Designing a nanobody against TetR

Target, the regulatory protein TetR: MGRKTDRRHRQGDQSRLAILDATLAIAAERGYDGTTVALVQEATGLPASSIYWHFGSKDALLAATLEHSYRSWRDTAPTWVASVEPEDLSDRVERRFQRAAQALTTSPQFWSLGLLLTLQQRVKEPAARRLYADVRTDTEAAIRDWWATVLSPDACRAEPELTTRLARFHMMLMDGLFLQVRSSKNKDVKRLVSITSRGLGRHLTALGVAS

Starting nanobody, numbered sequentially along its chain: EVQLVESGGGLVQPGGSLRLSCAASGRTISTYNMAWFRQAPGQEREFVAGIRSNGSETLYADSVRGRFTNSRDNSKNTLYLQMNSLRAEDTAVYYCAASGGPLLLLARYPGLVDYWGQGTLVTVSS

Here is the predicted structure of the unmutated complex.
């Protein structure tokens, strides 16, 4: 019983991953409304009953697909751990922004699918929308916490919303950079990030809020 | 690779207490959000408690709030769950979990857990 059960679990895991990979590819090409169980069935060779057995619904399948793509992005994304290296503020900000941009361009599917949810108000994928909103909230909080390690404690106390505003600026910049890369095939990503991150670092230094 | 090993499970009477430990090895857990999950026979694994990597925030399932306390000691690379006022429905295998992802996601999306322990059995019976 244990060996047959283990083999069935391994085969079920492989089928689940195949469905997720196929669904991700279809959704990346056709969007959420264009993704159908029939297309996933065709791409995987698995019957619709097997797909529903694994996920229960199309909404759950798309949420699981978005979760799958998030894990891929997170594996390449920078950790939100304070730098212990002494360095100039502009260098710290640029290094952080460049790592974020690299992760975004290397593993773009999560943010691409998330932006589609944001822009397509008629899409009724509540589980996927909740996951994307949760990820954005937690990402902003991590960036805010990182800024708290970069700015002087006095500046943060004097202006409690500063780190939140800087985290939102970072999110805005990455969203805009993503659209730029996807629409124009711009190969100057590193240069664009350098201009904006170093400009921000100089501005914050001039304001006297650097630690 | 992080390896997680739970301990401290056992048999306890209703109203009693147990303290679970989760020892991590392979890497420090100081950058990981950590959580406890449990699985009763015939049921899906459910979230019990989570704690941020720096210990600054904890999250509890409603069924254990006020009775369980999640804590961590990053210098000992260990996660703890103090379980008080135990009830028969707390009987389950308890699992330690670690994730590089956000705490809220760990509670809601077990598929995002990076590392699982092997589990420790807690039995609450009179």
């Amino acid at each position: 019983m244990g060996r047959k059960t283990d083999r069935r679990h391994r085969q079920g895991d492989q089928s689940r991953l195949a469905i997720l990979d196929a669904t991700l590819a279809i959704a990346a090409e056709r969007g959420y409304d264009g993704t159908t169980v029939a297309l996933v069935q065709e791409a995987t060779g698995l019957p619709a009953s097997s797909i529903y057995w694994h996920f229960g619904s199309k909404d759950a399948l798309l949420a699981a697909t978005l979760e799958h793509s998030y894990r891929s992005w997170r594996d390449t994304a920078p950790t939100w751990v304070a730098s212990v290296e002494p360095e100039d503020l502009s260098d710290r900000v640029e290094r952080r922004f460049q790592r974020a941009a690299q992760a975004l361009t290397t593993s773009p599917q999560f943010w691409s699918l998330g932006l589609l949810l944001t822009l397509q108000q008629r899409v009724k994928e509540p589980a996927a929308r909740r996951l994307y909103a949760d990820v954005r909230t937690d990402t902003e909080a991590a960036i805010r916490d990182w800024w708290a390690t970069v700015l002087s404690p006095d500046a943060c106390r004097a202006e409690p919303e500063l780190t939140t505003r800087l985290a939102r600026f970072h999110m805005m910049l990455m969203d805009g950079l993503f659209l730029q890369v996807r629409s124009s095939k711009n190969k100057d990503v590193k240069r664009l990030v350098s201009i904006t991150s170093r400009g921000l670092g100089r501005h914050l230094t001039a304001l006297g809020v650097a630690s | 690779e992080v390896q997680l090993v739970e301990s401290g499970g056992g048999l306890v009477q209703p109203g009693g207490s147990l303290r679970l430990s989760c020892a991590a090895s392979g890497r420090t857990i100081s950058t990981y959000n950590m959580a406890w999950f449990r699985q009763a026979p015939g049921q899906e694994r459910e979230f019990v408690a989570g704690i941020r990597s720096n210990g600054s925030e904890t999250l509890y399932a409603d069924s254990v709030r006020g009775r369980f306390t999640n804590s961590r000691d990053n210098s000992k690379n260990t996660l703890y769950l103090q379980m008080n006022s135990l009830r028969a429905e707390d009987t389950a295998v308890y699992y330690c979990a670690a994730s590089g992802g956000p705490l809220l996601l760990l509670a809601r999306y077990p598929g995002l857990v990076d590392y699982w322990g092997q589990g420790t059995l807690v039995t609450v019976s009179s």

Every structure here is computed, and every statement about binding comes from a prediction, not a measurement.

1. What do N54S and G111S do to the starting nanobody? Its Asn54, in CDR2, has no steady contact, while Gly111, in CDR3, hydrogen-bonds through its backbone to target Arg71. The pair is expected to enhance affinity and becomes the parent sequence, the base for further edits. Ser54 hydrogen-bonds to target Asp145 and Ser111 adds a bond to target Glu67, so hydroxyls pairing with carboxylates probably help.

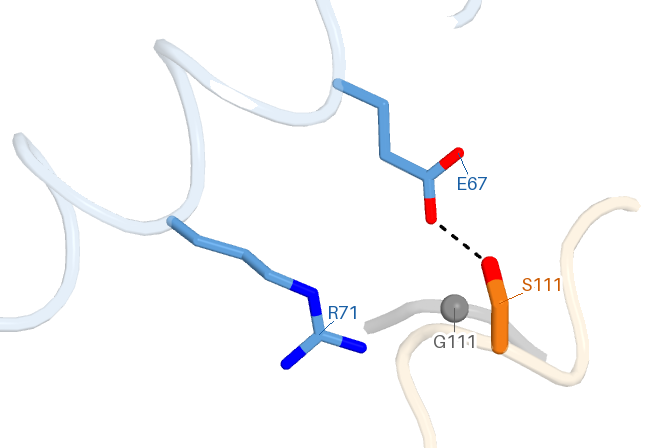
G111S beside target Glu67 and Arg71, with the old side chain gray, the new one orange and the target blue. The close-ups each come from a single predicted structure, whose polar contacts are dashed; the text follows the consensus of the predictions, so the two can differ.

2. How does a mutant with T31I, R52N and D114Y fare? Binder Thr31, in CDR1, touches target Val81, while Arg52 and Asp114 form salt bridges with target Asp138 and Arg74, respectively. Affinity is expected to fall sharply, so the parent sequence stays. No reliable pose emerges, but removing two charge pairs is a plausible cause.

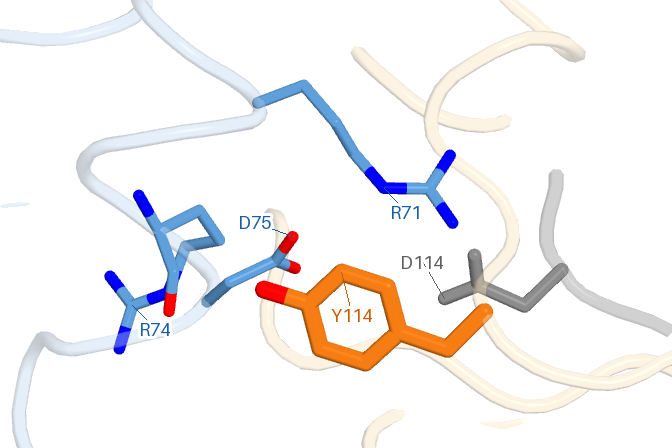
D114Y near target Arg71, Arg74 and Asp75.

3. What follows from L103Y, L106K and Y109F in CDR3? Leu103 makes a backbone hydrogen bond to target Asp138, Leu106 has no steady partner, and Tyr109 rests against target Leu131. These edits are expected to enhance affinity greatly and are carried forward. In a shifted pose, Tyr103 meets target Arg74, Trp80 and Ala142 and hydrogen-bonds to the Pro78 backbone. Phe109 lies against target Glu67, Tyr70 and Arg71, while Lys106 only grazes Tyr70. The two rings likely supply the gain, though neither is tested alone.

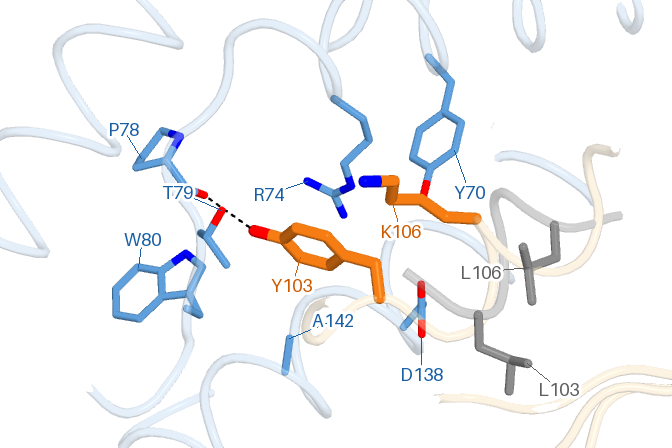
L103Y and L106K among target Tyr70, Arg74, Pro78, Trp80 and Ala142.

4. What about G101L with P102R? Binder Gly101 has no lasting contact, and Pro102 sits against target Thr79, Trp80 and Ala142. A large reduction in affinity is expected, and the parent sequence is kept. Without a trustworthy pose the cause is uncertain, but two bulky side chains may crowd this part of CDR3.

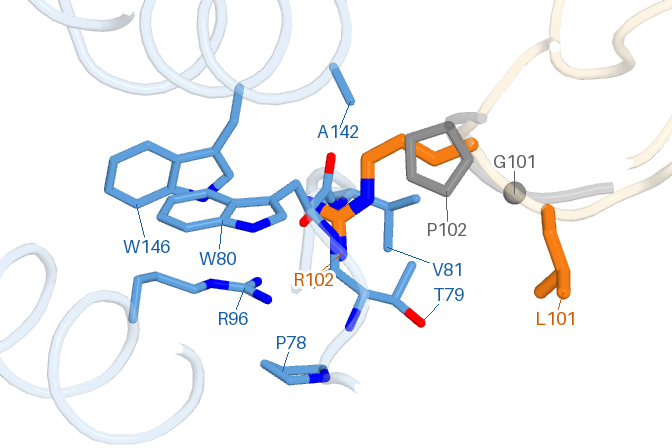
G101L and P102R near target Thr79, Trp80 and Ala142.

5. How do L104R and F109Y compare with the parent sequence? Binder Leu104 bonds through its backbone to target Asp138, and Phe109 touches target Glu67, Tyr70 and Arg71. The mutant is expected to reduce affinity greatly and is dropped. Arg104 gains a salt bridge with Asp138, but the pose shifts: Tyr109 moves to target Leu131 and Asp134, and binder Tyr103 loses target Arg74 and Ala142. Displacing the rings probably costs more than the bridge returns.

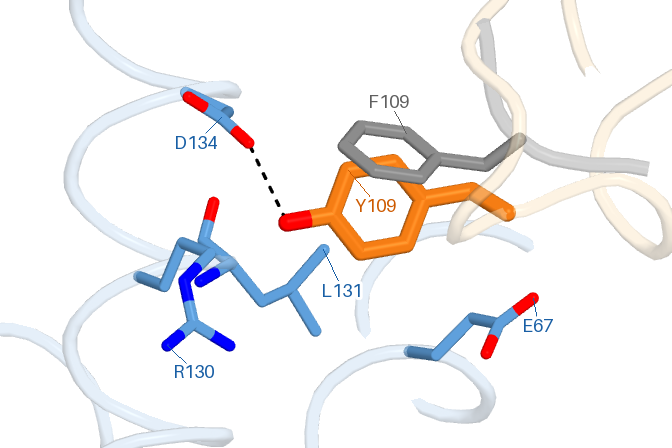
F109Y with target Glu67, Arg130, Leu131 and Asp134.

6. What happens with P102N and L104V? Binder Pro102 lies against target Thr79, Trp80 and Ala142, and the Leu104 backbone bonds to target Asp138. Expected affinity drops steeply, leaving the parent sequence in place. The model finds no dependable pose. Losing the proline's contacts or branching the side chain close to the backbone at 104 might unsettle the loop.

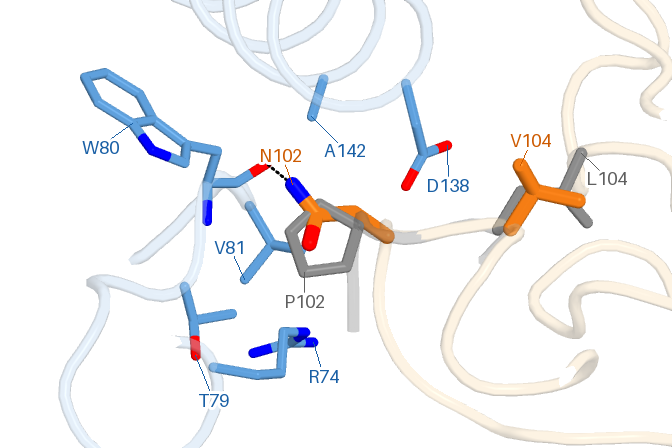
P102N and L104V near target Thr79, Trp80, Asp138 and Ala142.

7. What is the effect of G100L and L112E? Binder Gly100 has no steady partner, and Leu112 leans on target Arg71. This mutant is expected to enhance affinity, and it becomes the parent sequence. Glu112 forms salt bridges with target Arg71 and Arg74, whereas Leu100 still makes no steady contact. An acid facing two arginines is the likelier source of the gain.

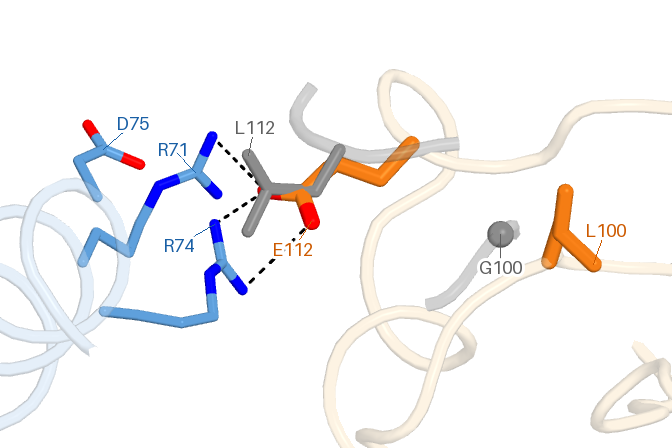
G100L and L112E, with target Arg71, Arg74 and Asp75.

8. Where do E57L and P102Q lead? Binder Glu57, in CDR2, forms a salt bridge with target Arg144, and Pro102 touches target Trp80 and Val81. Enhanced affinity is expected, so both edits join the parent sequence. Leu57 settles against target Thr137, Asp138 and Ala141, and Gln102 hydrogen-bonds to the backbone of target Pro78 and Trp80. Both may help, the leucine by covering helix surface and the glutamine by reaching a loop that the shorter asparagine perhaps could not.

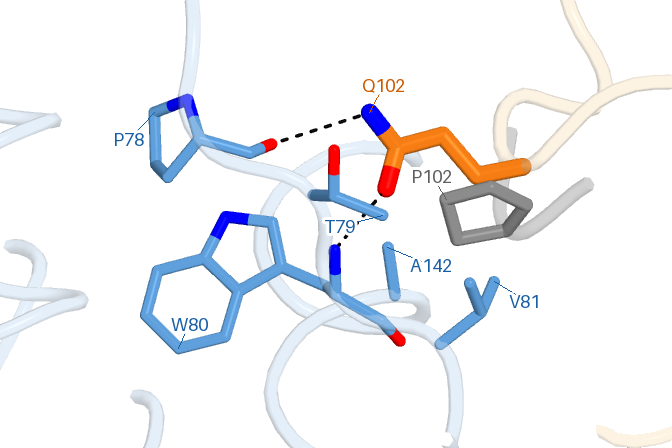
P102Q beside target Pro78, Thr79 and Trp80.

9. What comes of T31D and E112F? Binder Thr31 now has no steady contact, while Glu112 pairs with target Arg71 and Arg74. The edits are expected to reduce affinity and are not kept. Asp31 finds no partner, Phe112 touches target Asp75, and binder Gln102 loses its bonds to the target backbone. The missing salt bridges probably explain much of the decline.

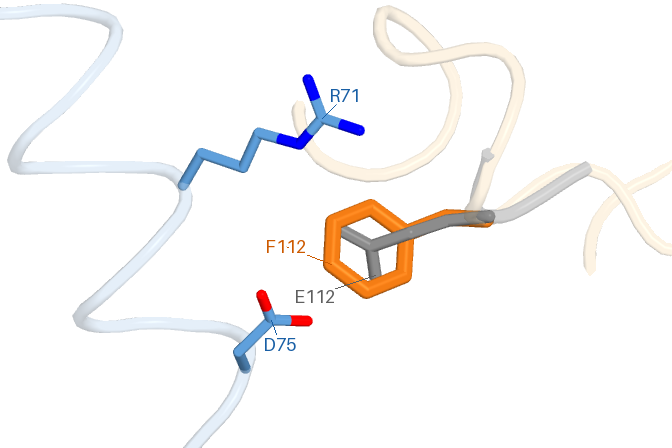
E112F near target Arg71 and Asp75.

10. And if E112F is paired with Q102P? Binder Gln102 bonds to the backbone of target Pro78 and Trp80, and Glu112 bridges target Arg71 and Arg74. Here affinity is expected to be greatly reduced, and the parent sequence stands. Pro102 touches target Thr79 and Val81 but cannot donate hydrogen bonds, and Phe112 only brushes Arg71 and Asp75. The larger loss than in mutant 9 suggests that glutamine matters at 102.

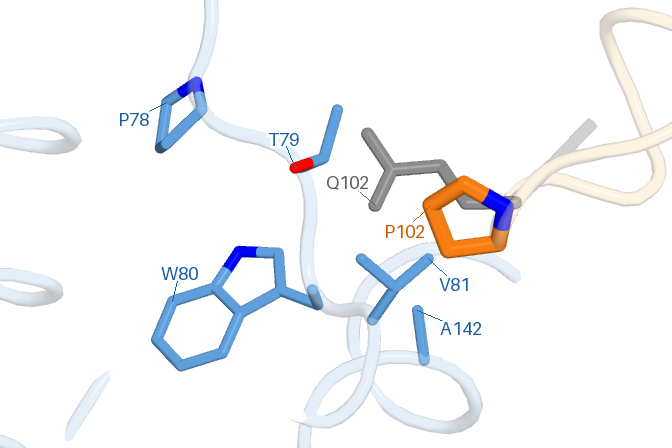
Q102P beside target Pro78, Thr79, Trp80 and Val81.

11. What do Y103I and R108S bring? Binder Tyr103 nestles among target Trp73, Arg74, Asp138, Thr139 and Ala142, and Arg108 forms a salt bridge with target Asp134. The pair is expected to reduce affinity severely and is set aside. No reliable pose is found, so blame is hard to divide between the missing ring and the missing charge.

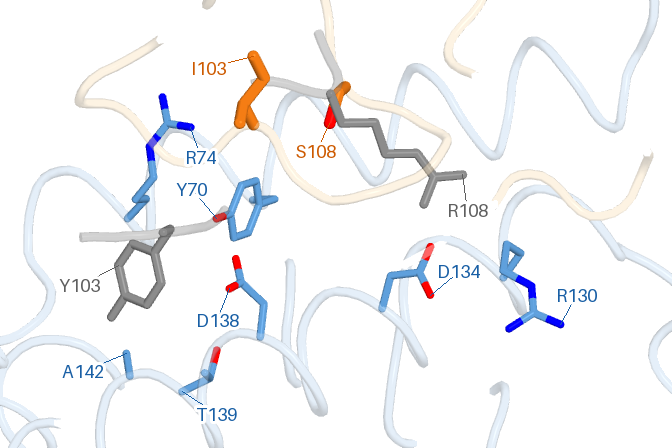
Y103I and R108S near target Arg74, Asp134, Asp138 and Ala142.

12. How do Y103V and L105F perform together? Binder Tyr103 occupies that same pocket, and Leu105 contacts target Tyr70, Asp134, Val135 and Asp138. Much lower affinity is expected, so the parent sequence is retained. Val103 reaches only target Trp80 and Asp138, while Phe105 keeps most of the leucine's contacts and adds target Leu131. That points tentatively to the valine.

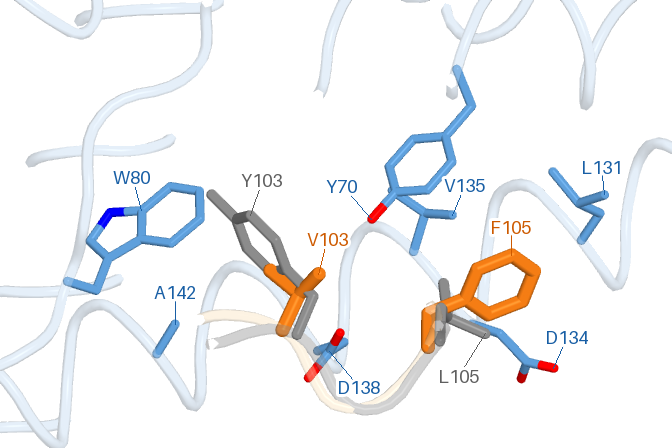
Y103V and L105F among target Tyr70, Trp80, Leu131, Val135 and Asp138.

13. What results from Y103L with E112T? Binder Tyr103 spans the two target helices carrying Arg74 and Asp138, and Glu112 pairs with target Arg71 and Arg74. The mutant is expected to reduce affinity sharply and is discarded. Leu103 keeps only target Trp73 and Asp138, and Thr112 has no steady contact. Poorer packing and lost charge pairing probably both contribute.

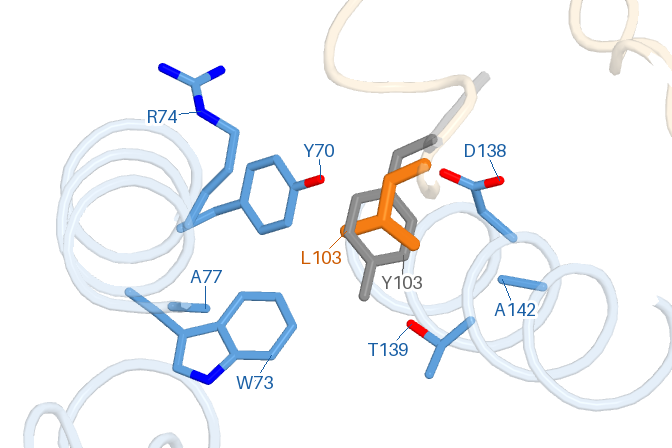
Y103L among target Trp73, Arg74, Asp138 and Ala142.

14. What changes with S56D and Y103W? Binder Ser56, in CDR2, hydrogen-bonds to target Asp145 and, through the backbone, to Arg144, while Tyr103 sits between the helices. Affinity is expected to decline, and neither edit is kept. Trp103 preserves most of the tyrosine's contacts. Asp56 gains a salt bridge with Arg144 but lies close to Asp145, which binder Ser54 no longer bonds, so repulsion may be responsible.

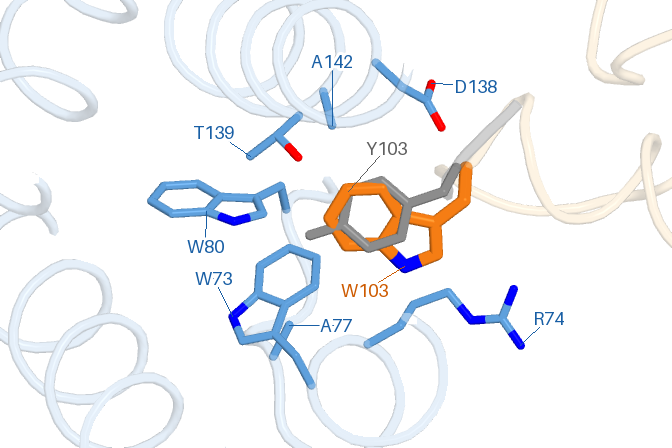
Y103W among target Trp73, Arg74, Thr139 and Ala142.

15. What happens when Y103V accompanies E112L? Binder Tyr103 and Glu112 both engage target Arg74, and the glutamate also pairs with target Arg71. The expected reduction in affinity is large, and the parent sequence holds. Val103 touches only Arg74, Leu112 scarcely reaches Arg71, and binder Gln102 loses its bonds to the target backbone. Neither aliphatic side chain seems able to do its predecessor's job.

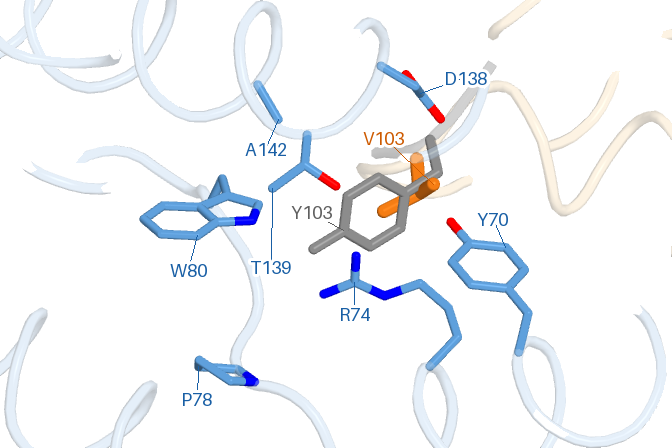
Y103V near target Arg74, Asp138 and Ala142.

16. What of Y103A and R108H? Binder Tyr103 lies in its pocket by target Trp73, and Arg108 pairs with target Asp134. These edits are expected to reduce affinity, so the parent sequence remains. Ala103 makes only glancing contact with target Tyr70, Arg74 and Asp138, and His108 hardly meets Asp134. Those losses fit the decline, but the contacts do not explain why it is milder than in the valine, leucine and isoleucine mutants at 103.

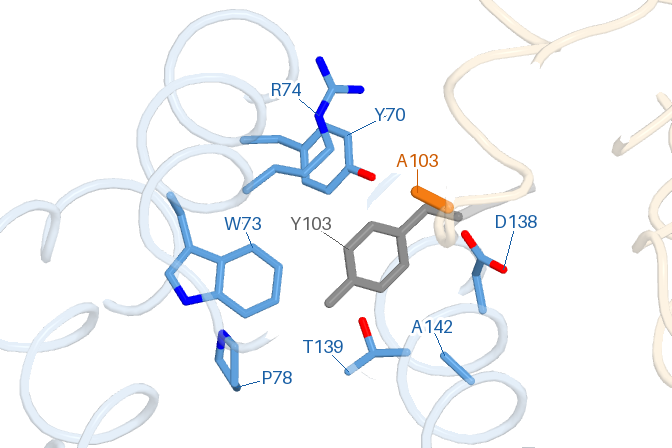
Y103A near target Tyr70, Arg74 and Asp138.

The best design is mutant 8, which carries N54S, E57L, G100L, P102Q, L103Y, L106K, Y109F, G111S and L112E. It is confidently modelled and expected to enhance affinity greatly over the start.

Its sequence: EVQLVESGGGLVQPGGSLRLSCAASGRTISTYNMAWFRQAPGQEREFVAGIRSSGSLTLYADSVRGRFTNSRDNSKNTLYLQMNSLRAEDTAVYYCAASLGQYLLKARFPSEVDYWGQGTLVTVSS

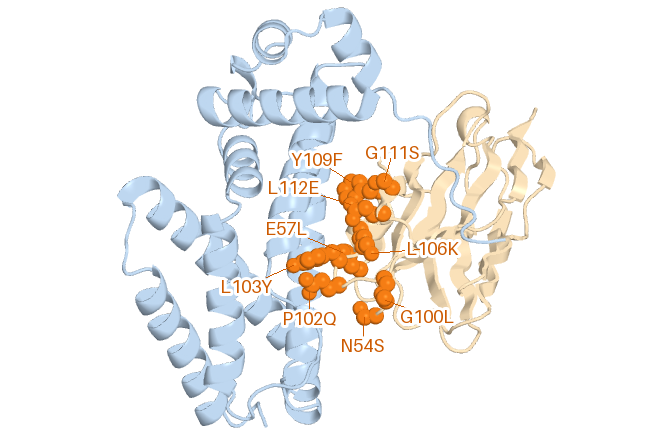
The final complex, with the target pale blue, the binder pale orange and side chains that differ from the start as orange spheres.

Since edits always came in groups, individual preferences are inferences. In CDR3, the predictions favor tyrosine at 103 between target Trp73, Arg74 and Ala142, leucine at 105 against target Tyr70 and Val135, and phenylalanine at 109 beside target Glu67 and Tyr70. Glutamine at 102 suits the backbone of target Pro78 and Trp80. In CDR2, they favor serines at 54 and 56 for target Asp145, and leucine at 57 over target Thr137 and Ala141.

They also favor matched charges: binder Glu112 facing target Arg71 and Arg74, binder Arg52 facing target Asp138 and Asp145, and binder Arg108 facing target Asp134. They weigh against breaking these pairs, putting an aliphatic side chain at 103, replacing Leu104 with arginine or valine, or placing an acid at 56 beside target Asp145.